# Substitutions in a nanobody against NifU

The target is the nitrogen fixation protein NifU from Carnobacteriaceae.

Target sequence: MGLSKLDQLYRQVILDHSQHPHHYGKLDESTRTIELNNPTCGDVIQLHFLIEDDRITDIRFSGHGCTISKASASMMTDLMVGKTLEEALQLEKQFSLLVQGEEVQDVEELGDAVLLSGVAKFPARIKCATLSWKALEKALAE

Starting nanobody, numbered sequentially along the chain: DVQLQESGGGLVQAGGSLRLSCAASGSIDTLYVIGWWRQAPGKEREFVARIILIDIINLADSVKGRFTISIDSAENTLALQMNRLKPEDTAVYYCFALRSSSYWGQGTQVTVSS

All structures and effects on binding described here are computed predictions, not laboratory measurements.

1. The first mutant carries S27E/V33T in the nanobody's CDR1 loop and S100A in CDR3. The starting design has no reliable placement on the target, so the original residues' contacts are unknown. As a result of these substitutions, predicted affinity decreases. The mutant's placement is also uncertain, leaving the loss unexplained, and the starting design remains the parent sequence.

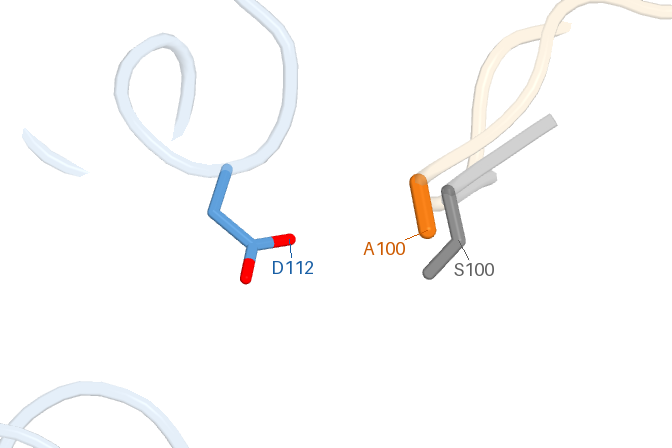
S100A near target D112, with the old side chain gray, the new one orange and the target blue. Here and below, any dashes link polar atoms that lie close in one sampled model; the text goes by what most predictions agree on, which may be fewer bonds.

2. L98R replaces a CDR3 leucine, whose contacts are likewise unknown, with a positively charged arginine. This mutant is predicted to bind more weakly than the parent sequence. No dependable interface emerges to suggest why, and the substitution is dropped.

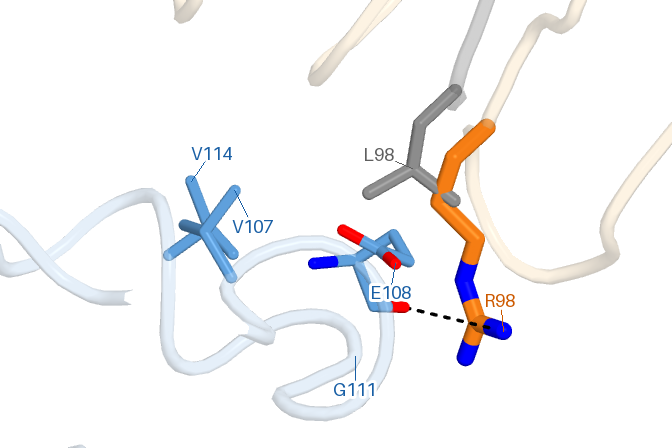
L98R with target V107, E108, G111 and V114.

3. Y32W enlarges an aromatic CDR1 residue that has no assignable contacts. Within the binder, this change greatly increases predicted affinity, and the mutant becomes the parent sequence. A defined interface appears, with W32 lying against target L9, Y10, V13 and L115 and hydrogen-bonding to D112. The broad indole probably covers this hydrophobic helical patch better than tyrosine does, while still offering a hydrogen-bond donor.

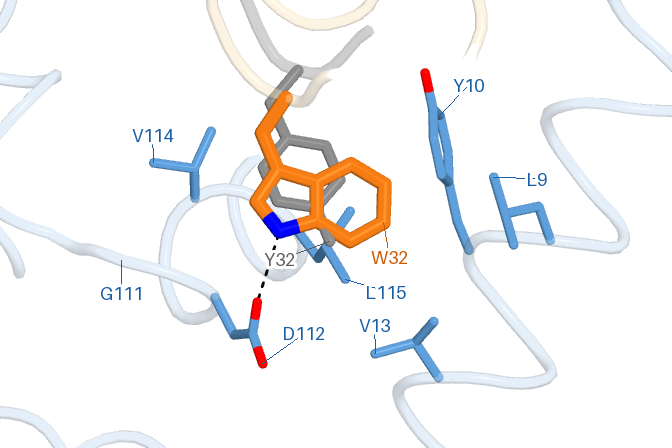
Y32W among target L9, Y10, V13, D112 and L115.

4. L53P alters a CDR2 leucine that rests against target Y10 and V114 and makes a backbone hydrogen bond to Y10. As a result, computed affinity falls sharply, and L53 stays. The complex is no longer well defined. Proline lacks an amide hydrogen and restricts the backbone, so it may disrupt both that bond and the packing.

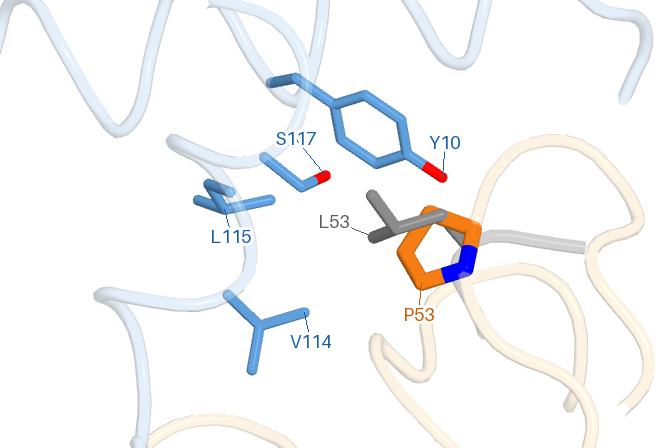
L53P laid onto the parent's pose, near target Y10 and V114.

5. L98R is now made alongside W32, where the leucine touches target E108 and G111. This mutant is expected to bind more strongly than the parent sequence, which it replaces. R98 keeps those contacts and adds a hydrogen bond to the E108 backbone. Elsewhere, binder D29 reaches target L6, binder V33 meets E108, and the binder's S100 backbone bonds to D112, although binder L53 loses contact with V114. Arginine's benefit seems to depend on W32 first establishing the interface.

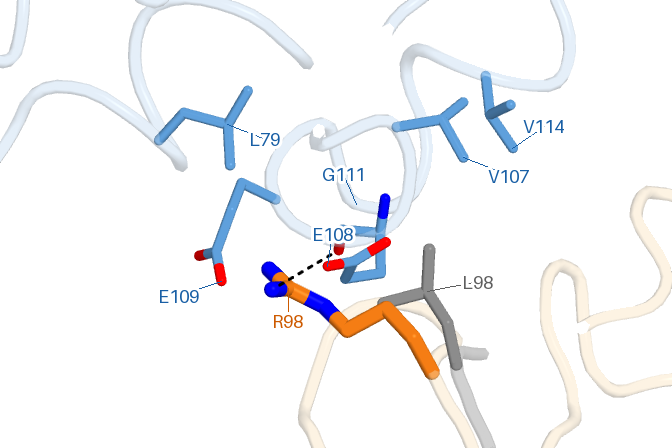
L98R with target V107, E108, E109 and G111.

6. T30N/I56T changes a CDR1 threonine that contacts target L9 and a CDR2 isoleucine with no consistent partner. Within the binder, the pair increases modelled affinity, and both substitutions are kept. N30 only grazes L9, and T56 finds no lasting contact, so the interface does not explain the gain.

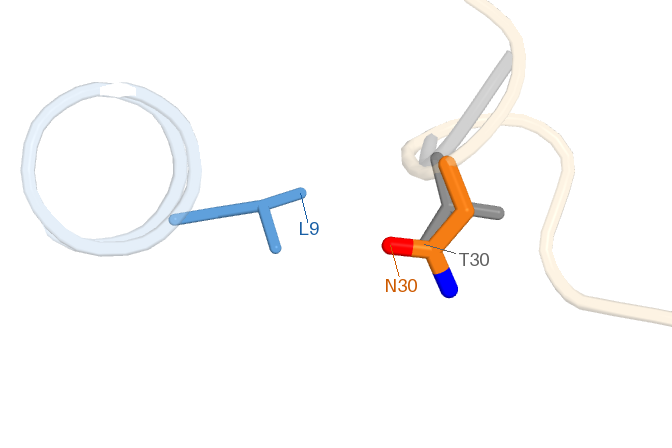
T30N beside target L9.

7. I54A/R98L/S100G involves the isoleucine touching target L6, the arginine bonded to the E108 backbone, and the serine whose backbone bonds to D112. As a result of the trio, predicted affinity drops steeply, and the parent sequence stands. G100 preserves its bond, but L98 retains only packing, and A54 merely brushes target L6 and Y10. Binder N30 gains contact with target L9, while binder D29 leaves M1 and L6, and binder W32 leaves V114. Losing arginine probably contributes, given mutant 5.

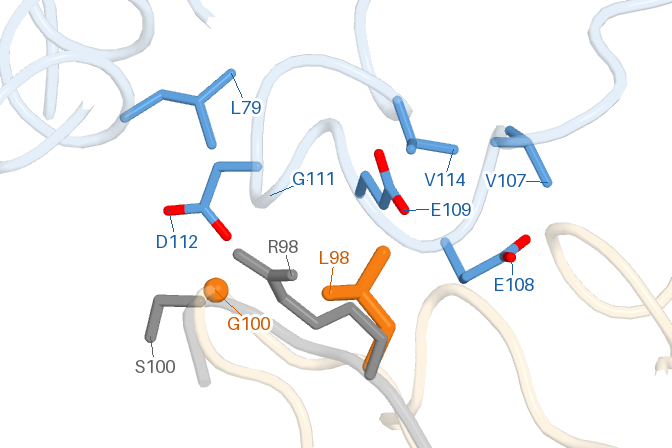
R98L/S100G with target E108, G111 and D112.

8. L53V/I54V shortens adjacent CDR2 residues. In the current parent sequence, L53 touches target Y10 and V114 and bonds to Y10, while I54 touches target L6. The mutant is predicted to show far weaker binding and is discarded. It cannot be placed reliably. Valine may lack the reach needed at position 53, though the two effects cannot be separated.

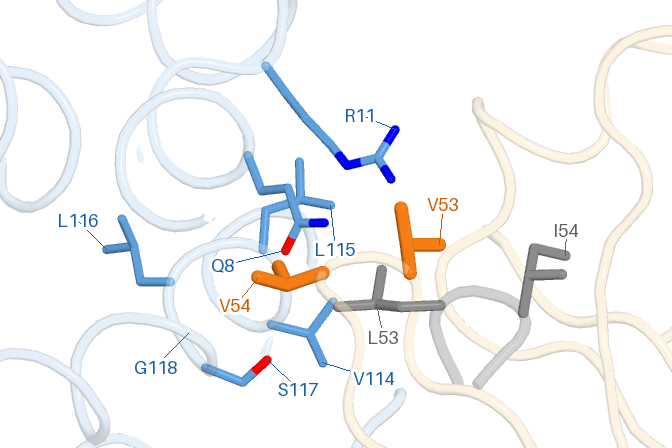
L53V/I54V with target Q8, R11, V114 and L115.

9. L53E puts a carboxylate where leucine meets target Y10 and V114. Within the binder, this change greatly decreases expected affinity, so leucine is retained. The binding arrangement becomes uncertain, plausibly because burying a charge against aromatic and aliphatic side chains is costly.

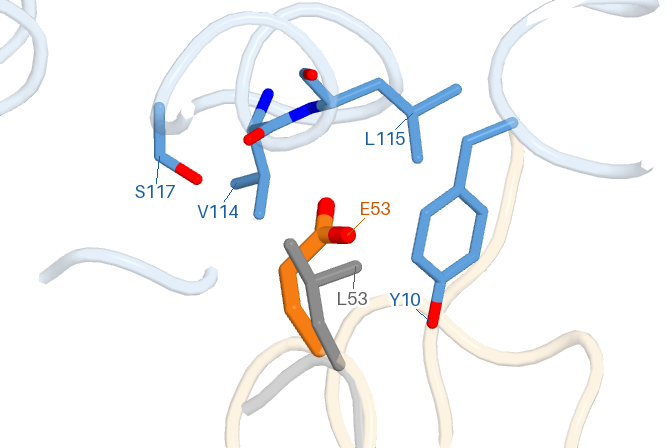
L53E laid onto the parent's pose, beside target Y10 and V114.

10. D29T/V33D/R50Q changes the charge at three binder positions. D29 touches target M1 and L6 and bonds to the M1 backbone, while V33 touches target E108. R50 forms a salt bridge with E108, lies against target V107, and bonds to the V104 and Q105 backbones. As a result of these substitutions, computed affinity decreases greatly, and none is kept. No clear interface survives. Removing a positive charge and adding a negative one near E108 likely makes the electrostatics unfavorable.

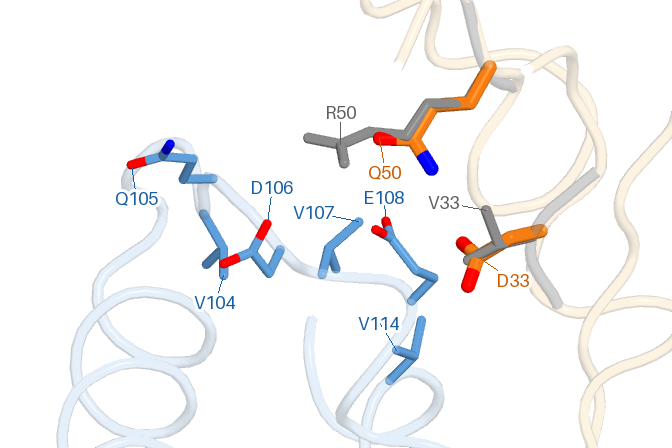
V33D/R50Q laid onto the parent's pose, with target V104, Q105, V107 and E108.

11. S100D replaces the serine whose backbone bonds to target D112. This mutant is predicted to bind much more weakly than the parent sequence, which is retained. The mutant's position on the target is unresolved. Although the original bond uses the backbone, an acidic side chain so close to D112 could be repelled.

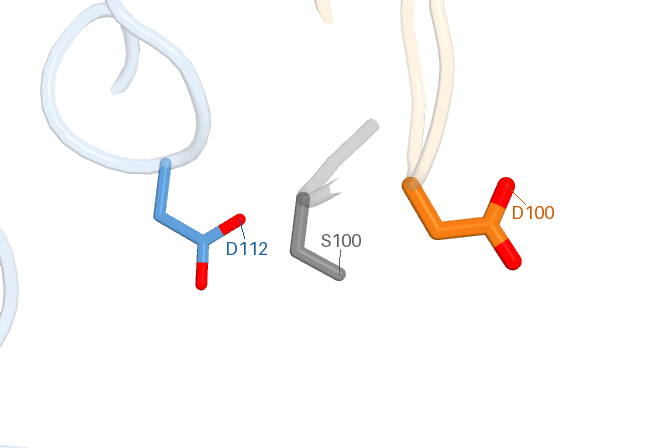
S100D near target D112.

12. W32Y/R98Y places tyrosine at two binder positions. W32 covers target Y10, V13, V114 and L115 and bonds to D112, while R98 engages target E108 and G111. Within the binder, the pair sharply lowers predicted affinity and is rejected. There is no trustworthy complex, probably because two individually beneficial residues are lost together.

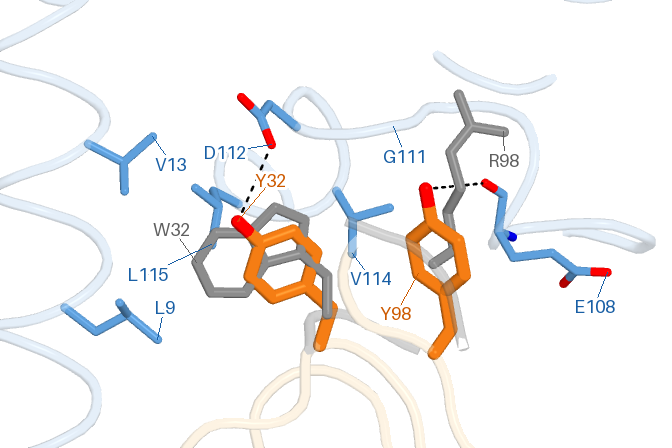
W32Y/R98Y with target V13, E108, G111, D112 and L115.

13. R50N/I54V changes the arginine that pairs with target E108 and bonds to V104 and Q105, along with the isoleucine against L6. As a result, modelled affinity falls greatly, leaving the parent sequence in place. The new contacts cannot be established. Short, neutral asparagine presumably cannot reproduce arginine's interactions, although V54 may share responsibility.

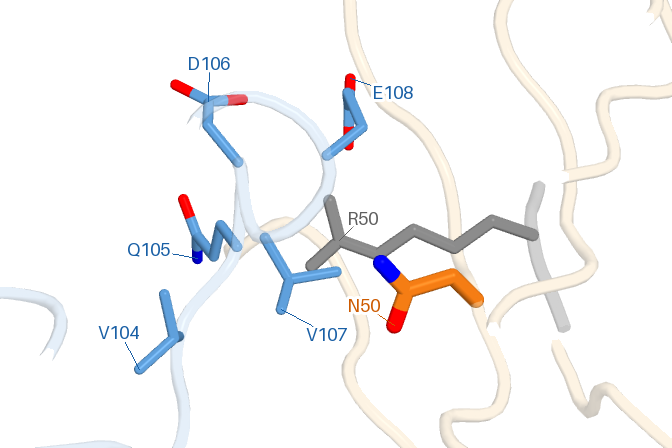
R50N with target V104, Q105, V107 and E108.

14. L53G removes the side chain that meets target Y10 and V114. This mutant is expected to bind far more weakly than the parent sequence and is set aside. It has no settled placement. Together with the proline, valine and glutamate mutants, this suggests that leucine's hydrophobic bulk and shape matter here.

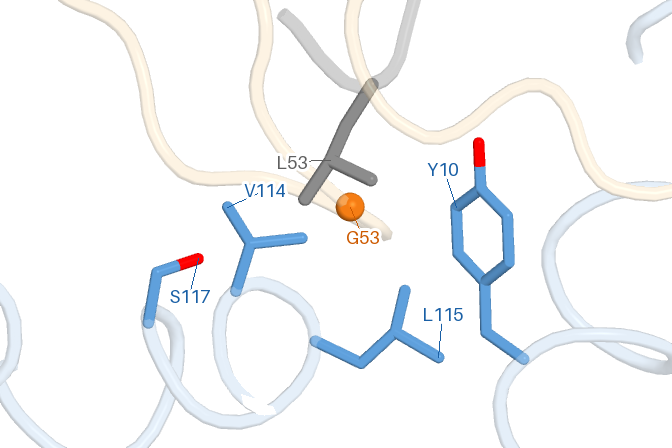
L53G with target Y10, V114, L115 and S117.

15. N30T/W32Y/I54L alters the asparagine grazing target L9, the tryptophan on the hydrophobic patch, and the isoleucine against target L6. Within the binder, these changes greatly decrease computed affinity and are not adopted. T30 and L54 keep similar contacts. Y32 still bonds to target D112 and touches G111 and L115, but misses Y10, V13 and V114. Binder D29 also loses its packing against M1 and L6, and binder L53 its bond to Y10. The smaller ring is the likeliest cause, consistent with mutant 3.

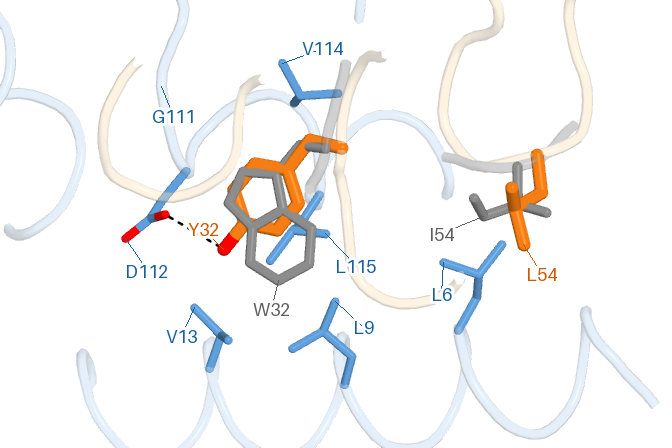
W32Y/I54L with target L6, V13, G111, D112 and L115.

16. I52V/I54G/D55S trims CDR2, where I52 touches target V107, I54 touches target L6, and D55 has no regular partner. As a result, predicted affinity increases, and all three substitutions are carried forward. V52 only skims target V107 and V114, G54 skims target L6 and Y10, S55 remains unpartnered, and binder D29 loses its packing against M1. These lighter contacts do not explain the gain, and no single substitution can be credited.

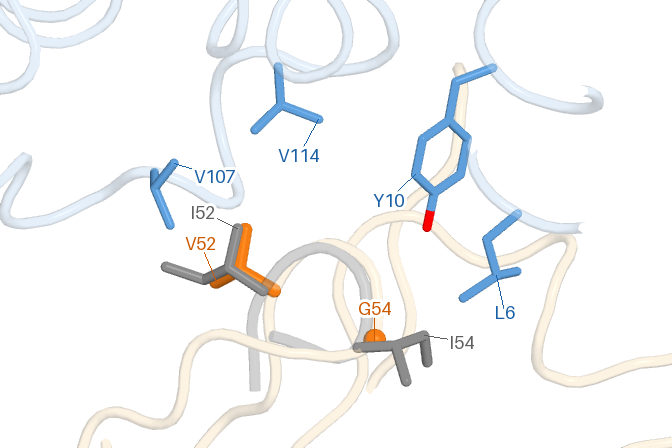
I52V/I54G with target L6, Y10, V107 and V114.

The best design overall carries T30N/Y32W/I52V/I54G/D55S/I56T/L98R. It has a confidently modelled interface and is predicted to bind far more strongly than the starting nanobody.

Final sequence: DVQLQESGGGLVQAGGSLRLSCAASGSIDNLWVIGWWRQAPGKEREFVARIVLGSTINLADSVKGRFTISIDSAENTLALQMNRLKPEDTAVYYCFARRSSSYWGQGTQVTVSS

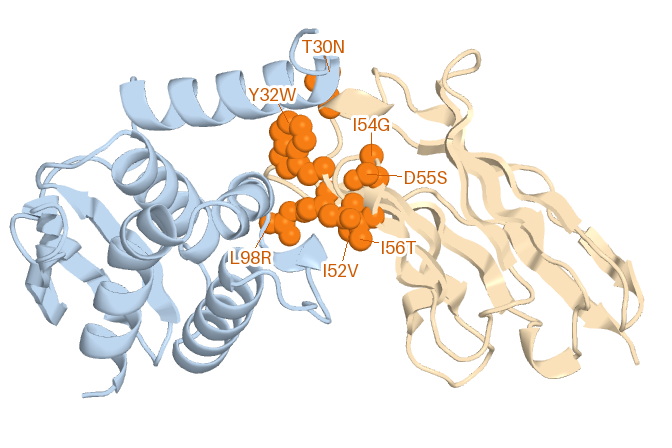
The final complex, with the target pale blue, the binder pale orange and side chains that differ from the start as orange spheres.

Against this target, the predictions favor a binder that covers the helical patch of Y10, V13, V114 and L115 while complementing the acidic E108 and D112. On the binder, that means tryptophan at 32 for broad packing and a hydrogen bond, and leucine at 53 for hydrophobic contact. Arginine appears suited to 50, where it pairs with target E108, and is favored at 98 once W32 is present. Binder V33, W37 and F96 also surround E108, while binder D29 meets target L6 and the S100 backbone bonds to target D112. Smaller residues at 52, 54 and 55 are favored as the V52/G54/S55 combination. The predictions disfavor tyrosine at 32, proline, glycine or glutamate at 53, aspartate at 100, and the combinations that remove either arginine.